Side-chain preferences of a minibinder for bacterial peptide deformylase

The target, a bacterial peptide deformylase, has the sequence: MQHPSDYEIRYYGHPDLRKKAKLVGKLTPEILEICEKMLEKMLSLSHCIGFAGPQLGVNLRIFVIREEKFLPDGGYYFAEPEVIINPVFSQPSQELETMTEGCMSLPGIHVEVTRPKSMQVCYLNLKGEAVEEKVEDFRARMFMHENDHLNGVLHIDRMDPKKRKEIEPLLREMKKRYNRPLV

The starting design, a 94-residue minibinder, has the sequence: QSFFTMFGKFQQAMAEYSAAREAGMTDEEREAALAEIVELAKQAIALLEKETTIMPDYKKDLMAFAKEQLASYTEVLERLRAGLGDEEEDKILN

Predicted structure:
Amino acid sequence: MQHPSDYEIRYYGHPDLRKKAKLVGKLTPEILEICEKMLEKMLSLSHCIGFAGPQLGVNLRIFVIREEKFLPDGGYYFAEPEVIINPVFSQPSQELETMTEGCMSLPGIHVEVTRPKSMQVCYLNLKGEAVEEKVEDFRARMFMHENDHLNGVLHIDRMDPKKRKEIEPLLREMKKRYNRPLV
Amino acid sequence: QSFFTMFGKFQQAMAEYSAAREAGMTDEEREAALAEIVELAKQAIALLEKETTIMPDYKKDLMAFAKEQLASYTEVLERLRAGLGDEEEDKILN
Repeated sequence: MQHPSDYEIRYYGHPDLRKKAKLVGKLTPEILEICEKMLEKMLSLSHCIGFAGPQLGVNLRIFVIREEKFLPDGGYYFAEPEVIINPVFSQPSQELETMTEGCMSLPGIHVEVTRPKSMQVCYLNLKGEAVEEKVEDFRARMFMHENDHLNGVLHIDRMDPKKRKEIEPLLREMKKRYNRPLV
Repeated sequence: QSFFTMFGKFQQAMAEYSAAREAGMTDEEREAALAEIVELAKQAIALLEKETTIMPDYKKDLMAFAKEQLASYTEVLERLRAGLGDEEEDKILN
């Protein structure tokens, strides 16, 4: 069954962002092409570090990332892009960390989110190889953020409830602005 | 072995089977690979039932996925052992 998409960003209020993505069964040429298109979209945007399938109209448990790496001279570059298929998480650390998160699907909405500092992850890479990895710190943050999208969860769902209420007017305006019906 | 290691082996075996089918396999090679996938699926399901560190909704989805794959690969294996052709394989596994 094909999963066609235009690979345009789904913005807050779009129903695709609230769907639970389906596990990938077979790494078909069509699935591999979807992964390549998701990578292409991420790489076309100068400061994008990740996209989950639902953000690009892909209802599959796939996300793409690229880590920022810092150089001694104060510059930075992006690590090799990665494709993460069917990630499964376990053993979250008891130690938590609060960091500010942004999201390409909610432009300008930066929120403080508390998450485990590390966890174990198992996933399939683009070559069809199983990877088992302990992710930590910012890499763990990236993995958990993108995994939330696969479950229809947005970073605003994890913010302090009082501050969440304060941004409600901004969210209503964003939904109205970005989700106008064709008819 | 943990569920996560077994689930990884299961997924990798399925991916390897798909690649090997593209390159060409004997029926003996197919039977061995399919039998391995079926066994890994059974082991992964058994370990998943005992797994306590995965969110309940996600555990339910993983269980449904693993059981669906087990049923599909078992059917393909049974058809091969019965001497049937492989013309239905893509539909069964898709």

The site spans target strands carrying Val88 to Ser90, Gln120 to Leu124 and Gly128 to Glu132, together with loop residues including Lys20, Leu23 to Leu27, Arg61 and Asn86. The binder meets it with helix 1, helix 3 and loops. All structures and binding effects described here are computed; none is measured. Each step mutates the running best and is compared with it.

1. F65L is expected to give a much weaker binder. In helix 3, Phe65 lies against target Leu23, Val24 and Gly25, whereas leucine reaches only Leu23. More distant contacts also go, including the salt bridge from binder Asp90 to target Lys26. The broad ring may help seat the whole binder.

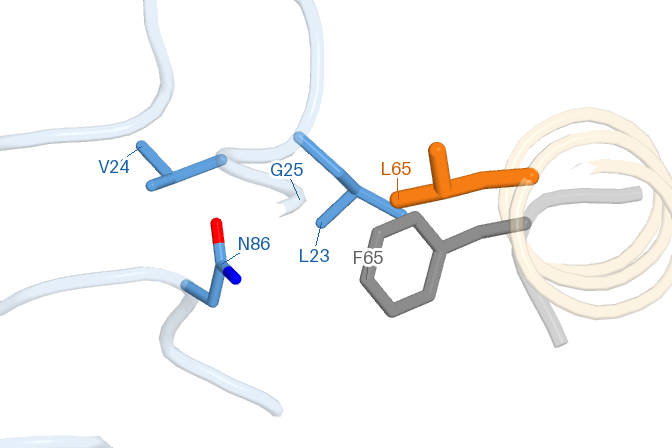
F65L beside target Leu23, Val24, Gly25 and Asn86, with the old side chain gray, the new one orange and target residues blue. The close-ups each come from a single predicted structure, whose polar contacts are dashed; a bond that most other predictions lack is treated as absent in the text.

2. With D90E, predicted binding is essentially unchanged. The binder's loop residue Asp90 forms a salt bridge with target Lys26, which the longer glutamate only grazes. This ion pair appears dispensable, but without a gain the aspartate stays.

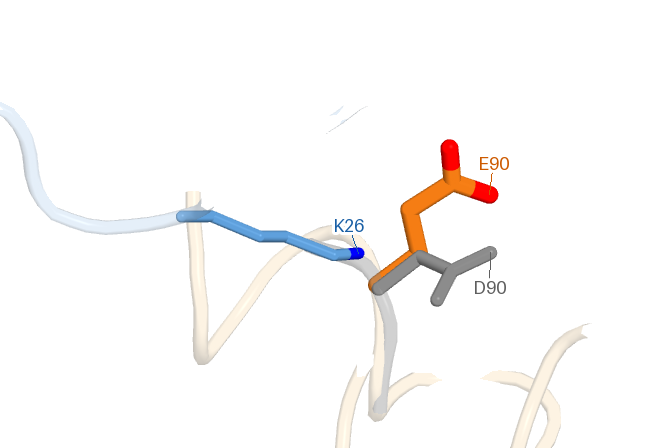
D90E with target Lys26.

3. F3M is predicted to be harmful. Both side chains at this helix 1 position merely brush target Val88, so their own contacts do not explain the result. Elsewhere, binder Tyr58 loses its contact with target Arg61, hinting at an indirect effect.

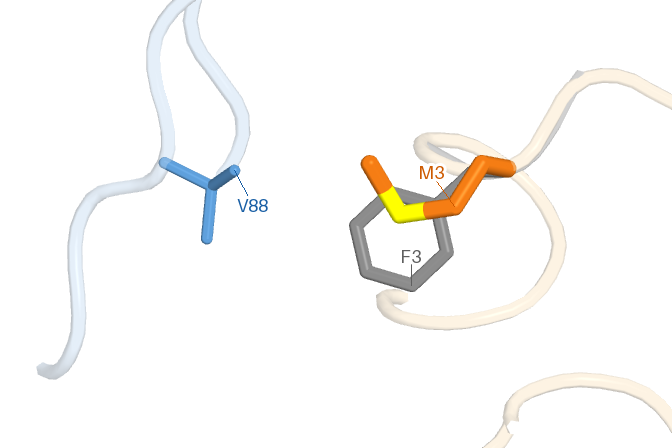
F3M with target Val88.

4. L62K/D90F is predicted to destabilize the complex severely, and the variant cannot be placed reliably on the target. The mutations replace Leu62 of helix 3, which rests on target Leu23 and Val88, and the acidic partner of target Lys26. A charge on that hydrophobic patch is a plausible cause, though the two effects cannot be separated.

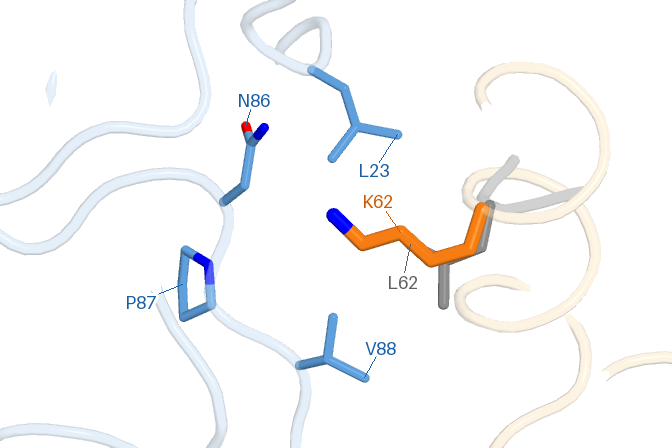
L62K, laid onto the earlier design's pose, with target Leu23, Asn86, Pro87 and Val88.

5. D90N is predicted to be harmless but no real help. Neutral asparagine trades the salt bridge to target Lys26 for a hydrogen bond, suggesting that a negative charge is unnecessary here. Asp90 is retained.

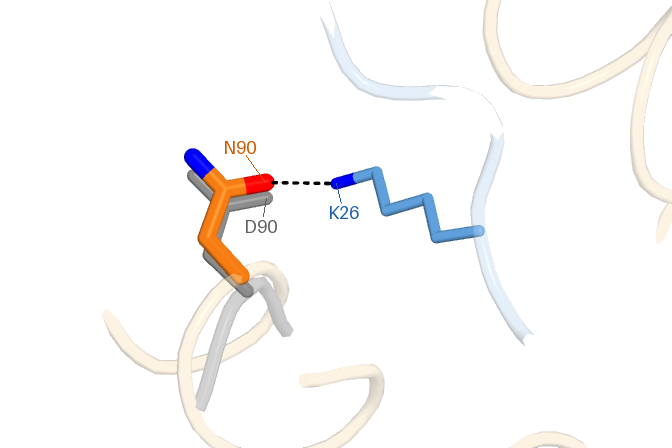
D90N with target Lys26.

6. With Y58M, predicted binding is improved. Tyr58 of helix 3 contacts target Arg61 and Val88 and hydrogen-bonds to the Pro87 backbone; methionine keeps only Arg61 and adds Leu23. Meanwhile, binder Phe4 gains target Gln120 and Val121. The flexible, nonpolar chain may let the binder settle more closely, outweighing the lost hydrogen bond. This variant becomes the running best.

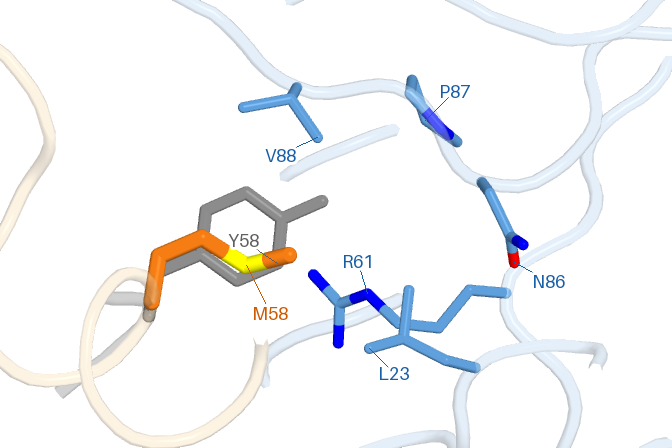
Y58M among target Leu23, Arg61, Asn86, Pro87 and Val88.

7. The predicted effect of S2K/L62N is strongly negative. Near the binder's N-terminus, Ser2 only skims target Glu132, and lysine finds no lasting partner. Asn62 all but loses leucine's hold on target Leu23 and Val88, probably the costlier change, since a small polar group covers hydrophobic surface poorly. New contacts from binder Thr53 and Met58 do not compensate.

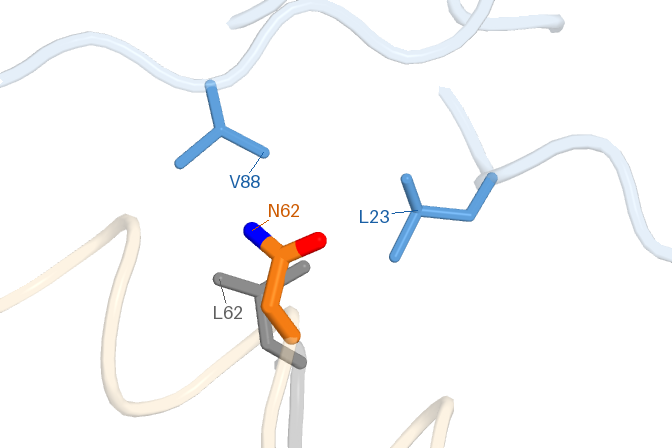
L62N with target Leu23 and Val88.

8. A15Q/I54M leaves predicted binding about where it was and is not kept. In helix 1, Gln15 preserves alanine's contacts with target Leu27 and Gly128, adds Leu124, and hydrogen-bonds to the backbone of Gly25 and Leu27. In the loop, Met54 largely gives up isoleucine's contact with target Val88. A gain and a loss may cancel, or both may matter little.

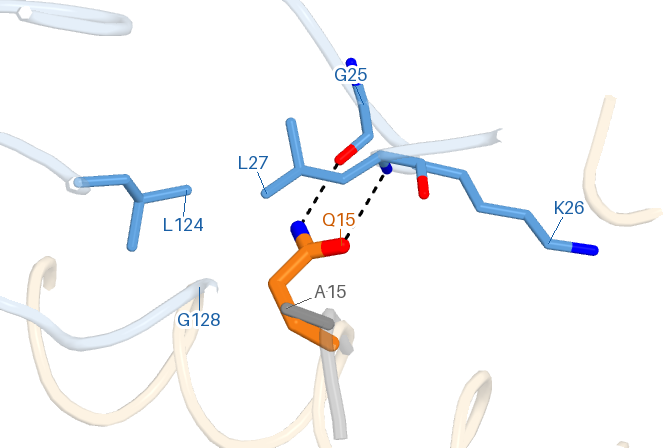
A15Q among target Gly25, Lys26, Leu27, Leu124 and Gly128.

9. F4N/Q11Y, both in helix 1, is expected to yield a far weaker binder. Phe4 spans target Val88 to Ser90, Gln120 to Cys122 and Glu132; asparagine retains Cys122 and Glu132 and hydrogen-bonds to Ser90. Tyr11 still touches target Asn86 but lacks glutamine's hydrogen bond to it and its contact with Leu124. Binder Ile54 and Leu62 also lose contacts, so the damage looks widespread and cannot be assigned to one mutation.

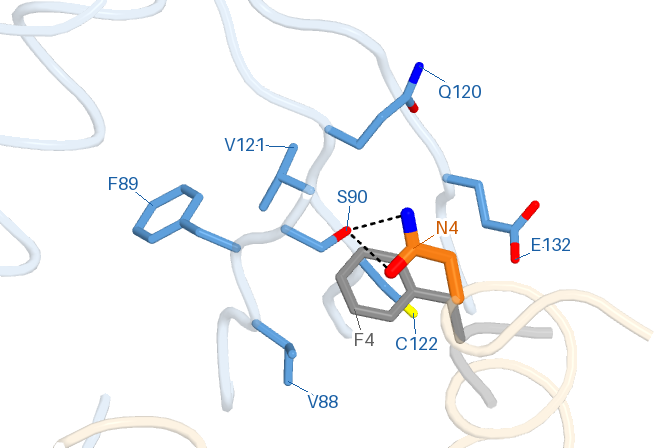
F4N over target Val88 to Ser90, Gln120 to Cys122 and Glu132.

10. F4A/A15R reduces predicted binding. Ala4 scarcely reaches target Cys122 and leaves the rest of phenylalanine's patch, while Arg15 meets the same target Leu27 and Gly128 as alanine. Lost bulk at position 4 is the likelier cause, and new contacts from binder Thr53 to target Ser90 and Gln91 do not make up the difference.

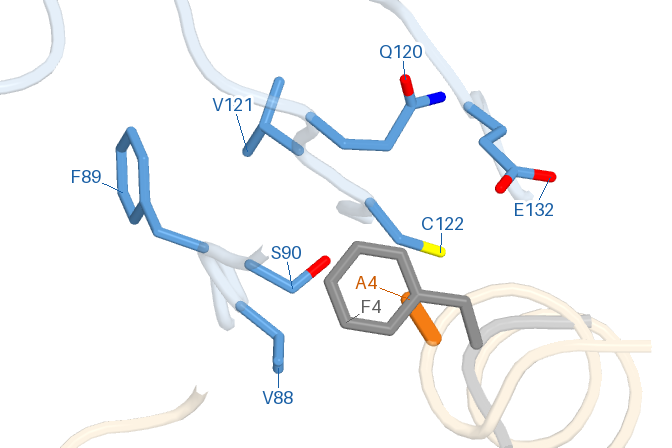
F4A over target Val88 to Ser90, Gln120 to Cys122 and Glu132.

11. Q12L/D61V is predicted to be very harmful, with no dependable binding arrangement emerging. Gln12 of helix 1 lies against target Glu129 and hydrogen-bonds to the Ala130 backbone, while Asp61 of helix 3 forms a salt bridge with target Lys20. Hydrocarbon side chains can make neither polar link, though which loss matters more is unresolved.

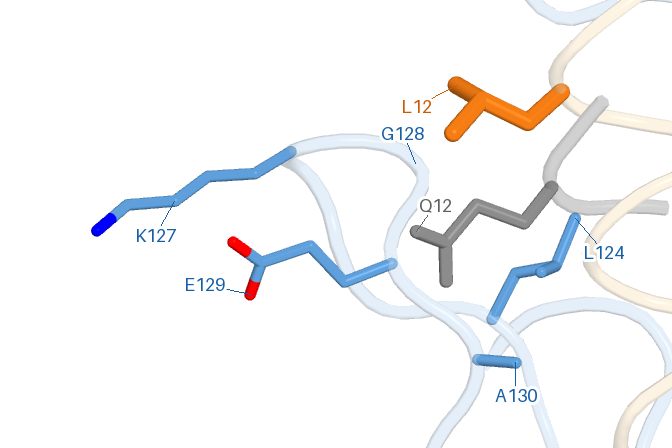
Q12L near target Leu124 and Lys127 to Ala130.

12. For F4I/F65R, the predicted effect is negative. Ile4 keeps only target Gln120 and Glu132, and Arg65 only target Leu23, so both aromatic footprints shrink. Binder Thr53 and Ile54 gain contacts with target Gln91 and Ser90, respectively, which may soften a decline that is smaller than that of F65L.

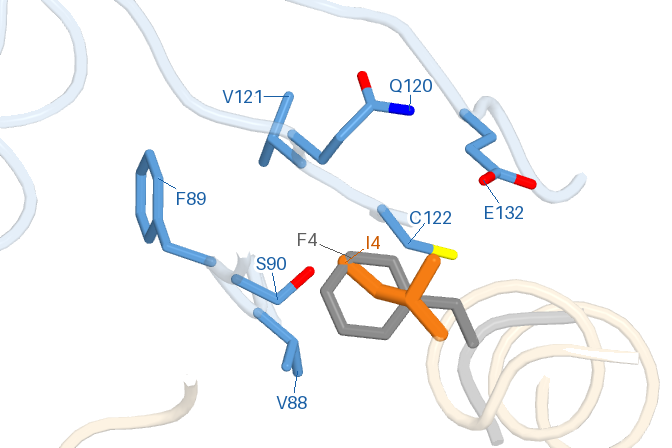
F4I over target Val88 to Ser90, Gln120 to Cys122 and Glu132.

13. T53H/L62W is predicted to destabilize the complex greatly. Loop residue Thr53 lightly touches target Phe89 and Ser90, and histidine makes no persistent contact. Trp62 keeps target Leu23 and Val88 and adds Asn86, and binder Asp57 gains a salt bridge to target Lys20. However, binder Phe4 loses target Gln120 to Cys122, suggesting that the bulky indole props helix 1 away from the strand.

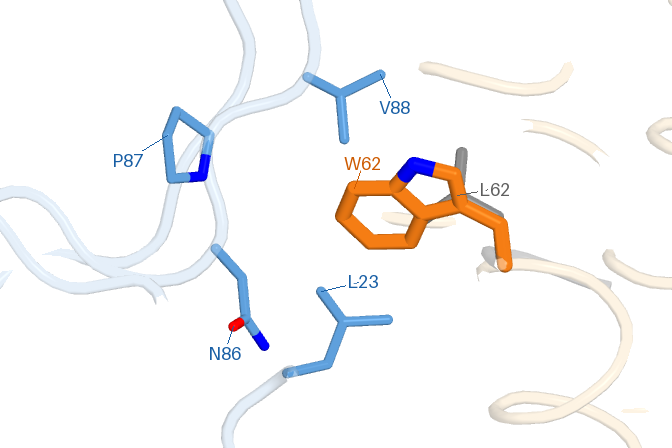
L62W among target Leu23, Asn86, Pro87 and Val88.

14. F4L/S18V is expected to make a stronger binder. Leu4 gives up target Phe89 and Glu132 but holds Val88, Ser90 and Gln120 to Cys122, more than asparagine, alanine or isoleucine manages. Further along helix 1, Val18 rests against target Lys26, which serine hardly reaches. Binder Thr53 engages target Ser90 and the Gln91 backbone, and Ile54 shifts from target Val88 to Ser90. Better nonpolar fit may explain the gain, though neither mutation is isolated. Both enter the running best.

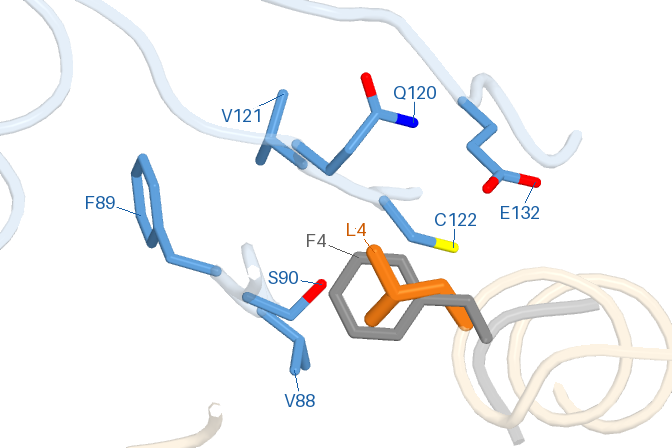
F4L over target Val88 to Ser90, Gln120 to Cys122 and Glu132.

15. D57E has no appreciable predicted effect and is not adopted. In helix 3, glutamate forms a salt bridge with target Lys20, which aspartate only just reaches. Binder Asp61 already pairs with that lysine, so a second acid may add little.

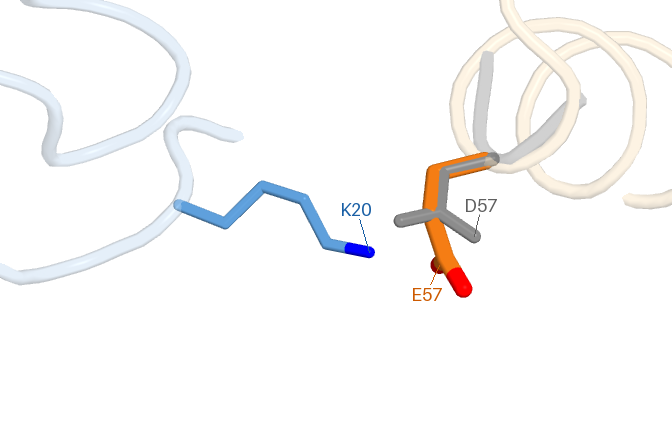
D57E with target Lys20.

The best design overall comes from step 14 and carries F4L, S18V and Y58M. Its interface is modelled with confidence, and it is predicted to bind far better than the starting design. Its sequence is: QSFLTMFGKFQQAMAEYVAAREAGMTDEEREAALAEIVELAKQAIALLEKETTIMPDMKKDLMAFAKEQLASYTEVLERLRAGLGDEEEDKILN

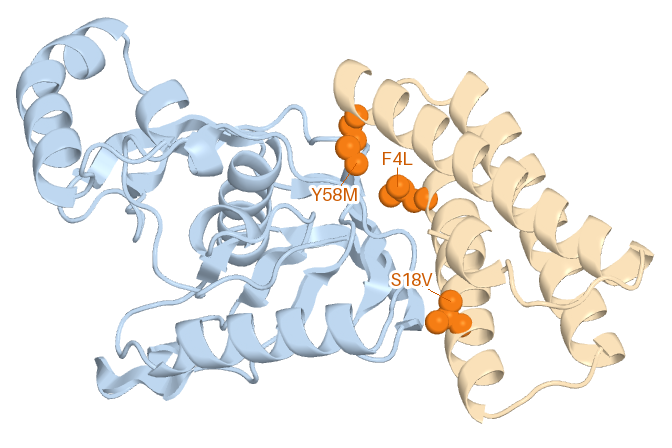
The final complex, with the target pale blue, the binder pale orange and side chains that differ from the start as orange spheres.

For this target, the predictions favor well-fitted hydrophobic side chains at the core of the interface. Binder Phe65 covers target Leu23 to Gly25, Leu62 bridges target Leu23 and Val88, and methionine outperforms tyrosine at position 58, beside target Arg61. Position 4 suits leucine or phenylalanine, which reach from target Val88 to Cys122, and the best design pairs Leu4 with Val18 against target Lys26.

Around this core, the predictions favor keeping binder Phe3 and the polar links from binder Gln11, Gln12 and Asp61 to target Asn86, Ala130 and Lys20, although these three are tested only in double mutants. Position 90 accepts aspartate, glutamate or asparagine, and an extra salt bridge from position 57 brings no predicted benefit. The changes to avoid are removing the ring at 65 and, on the evidence of paired mutations, placing charged, polar or oversized residues at 62, or small, polar or beta-branched ones at 4.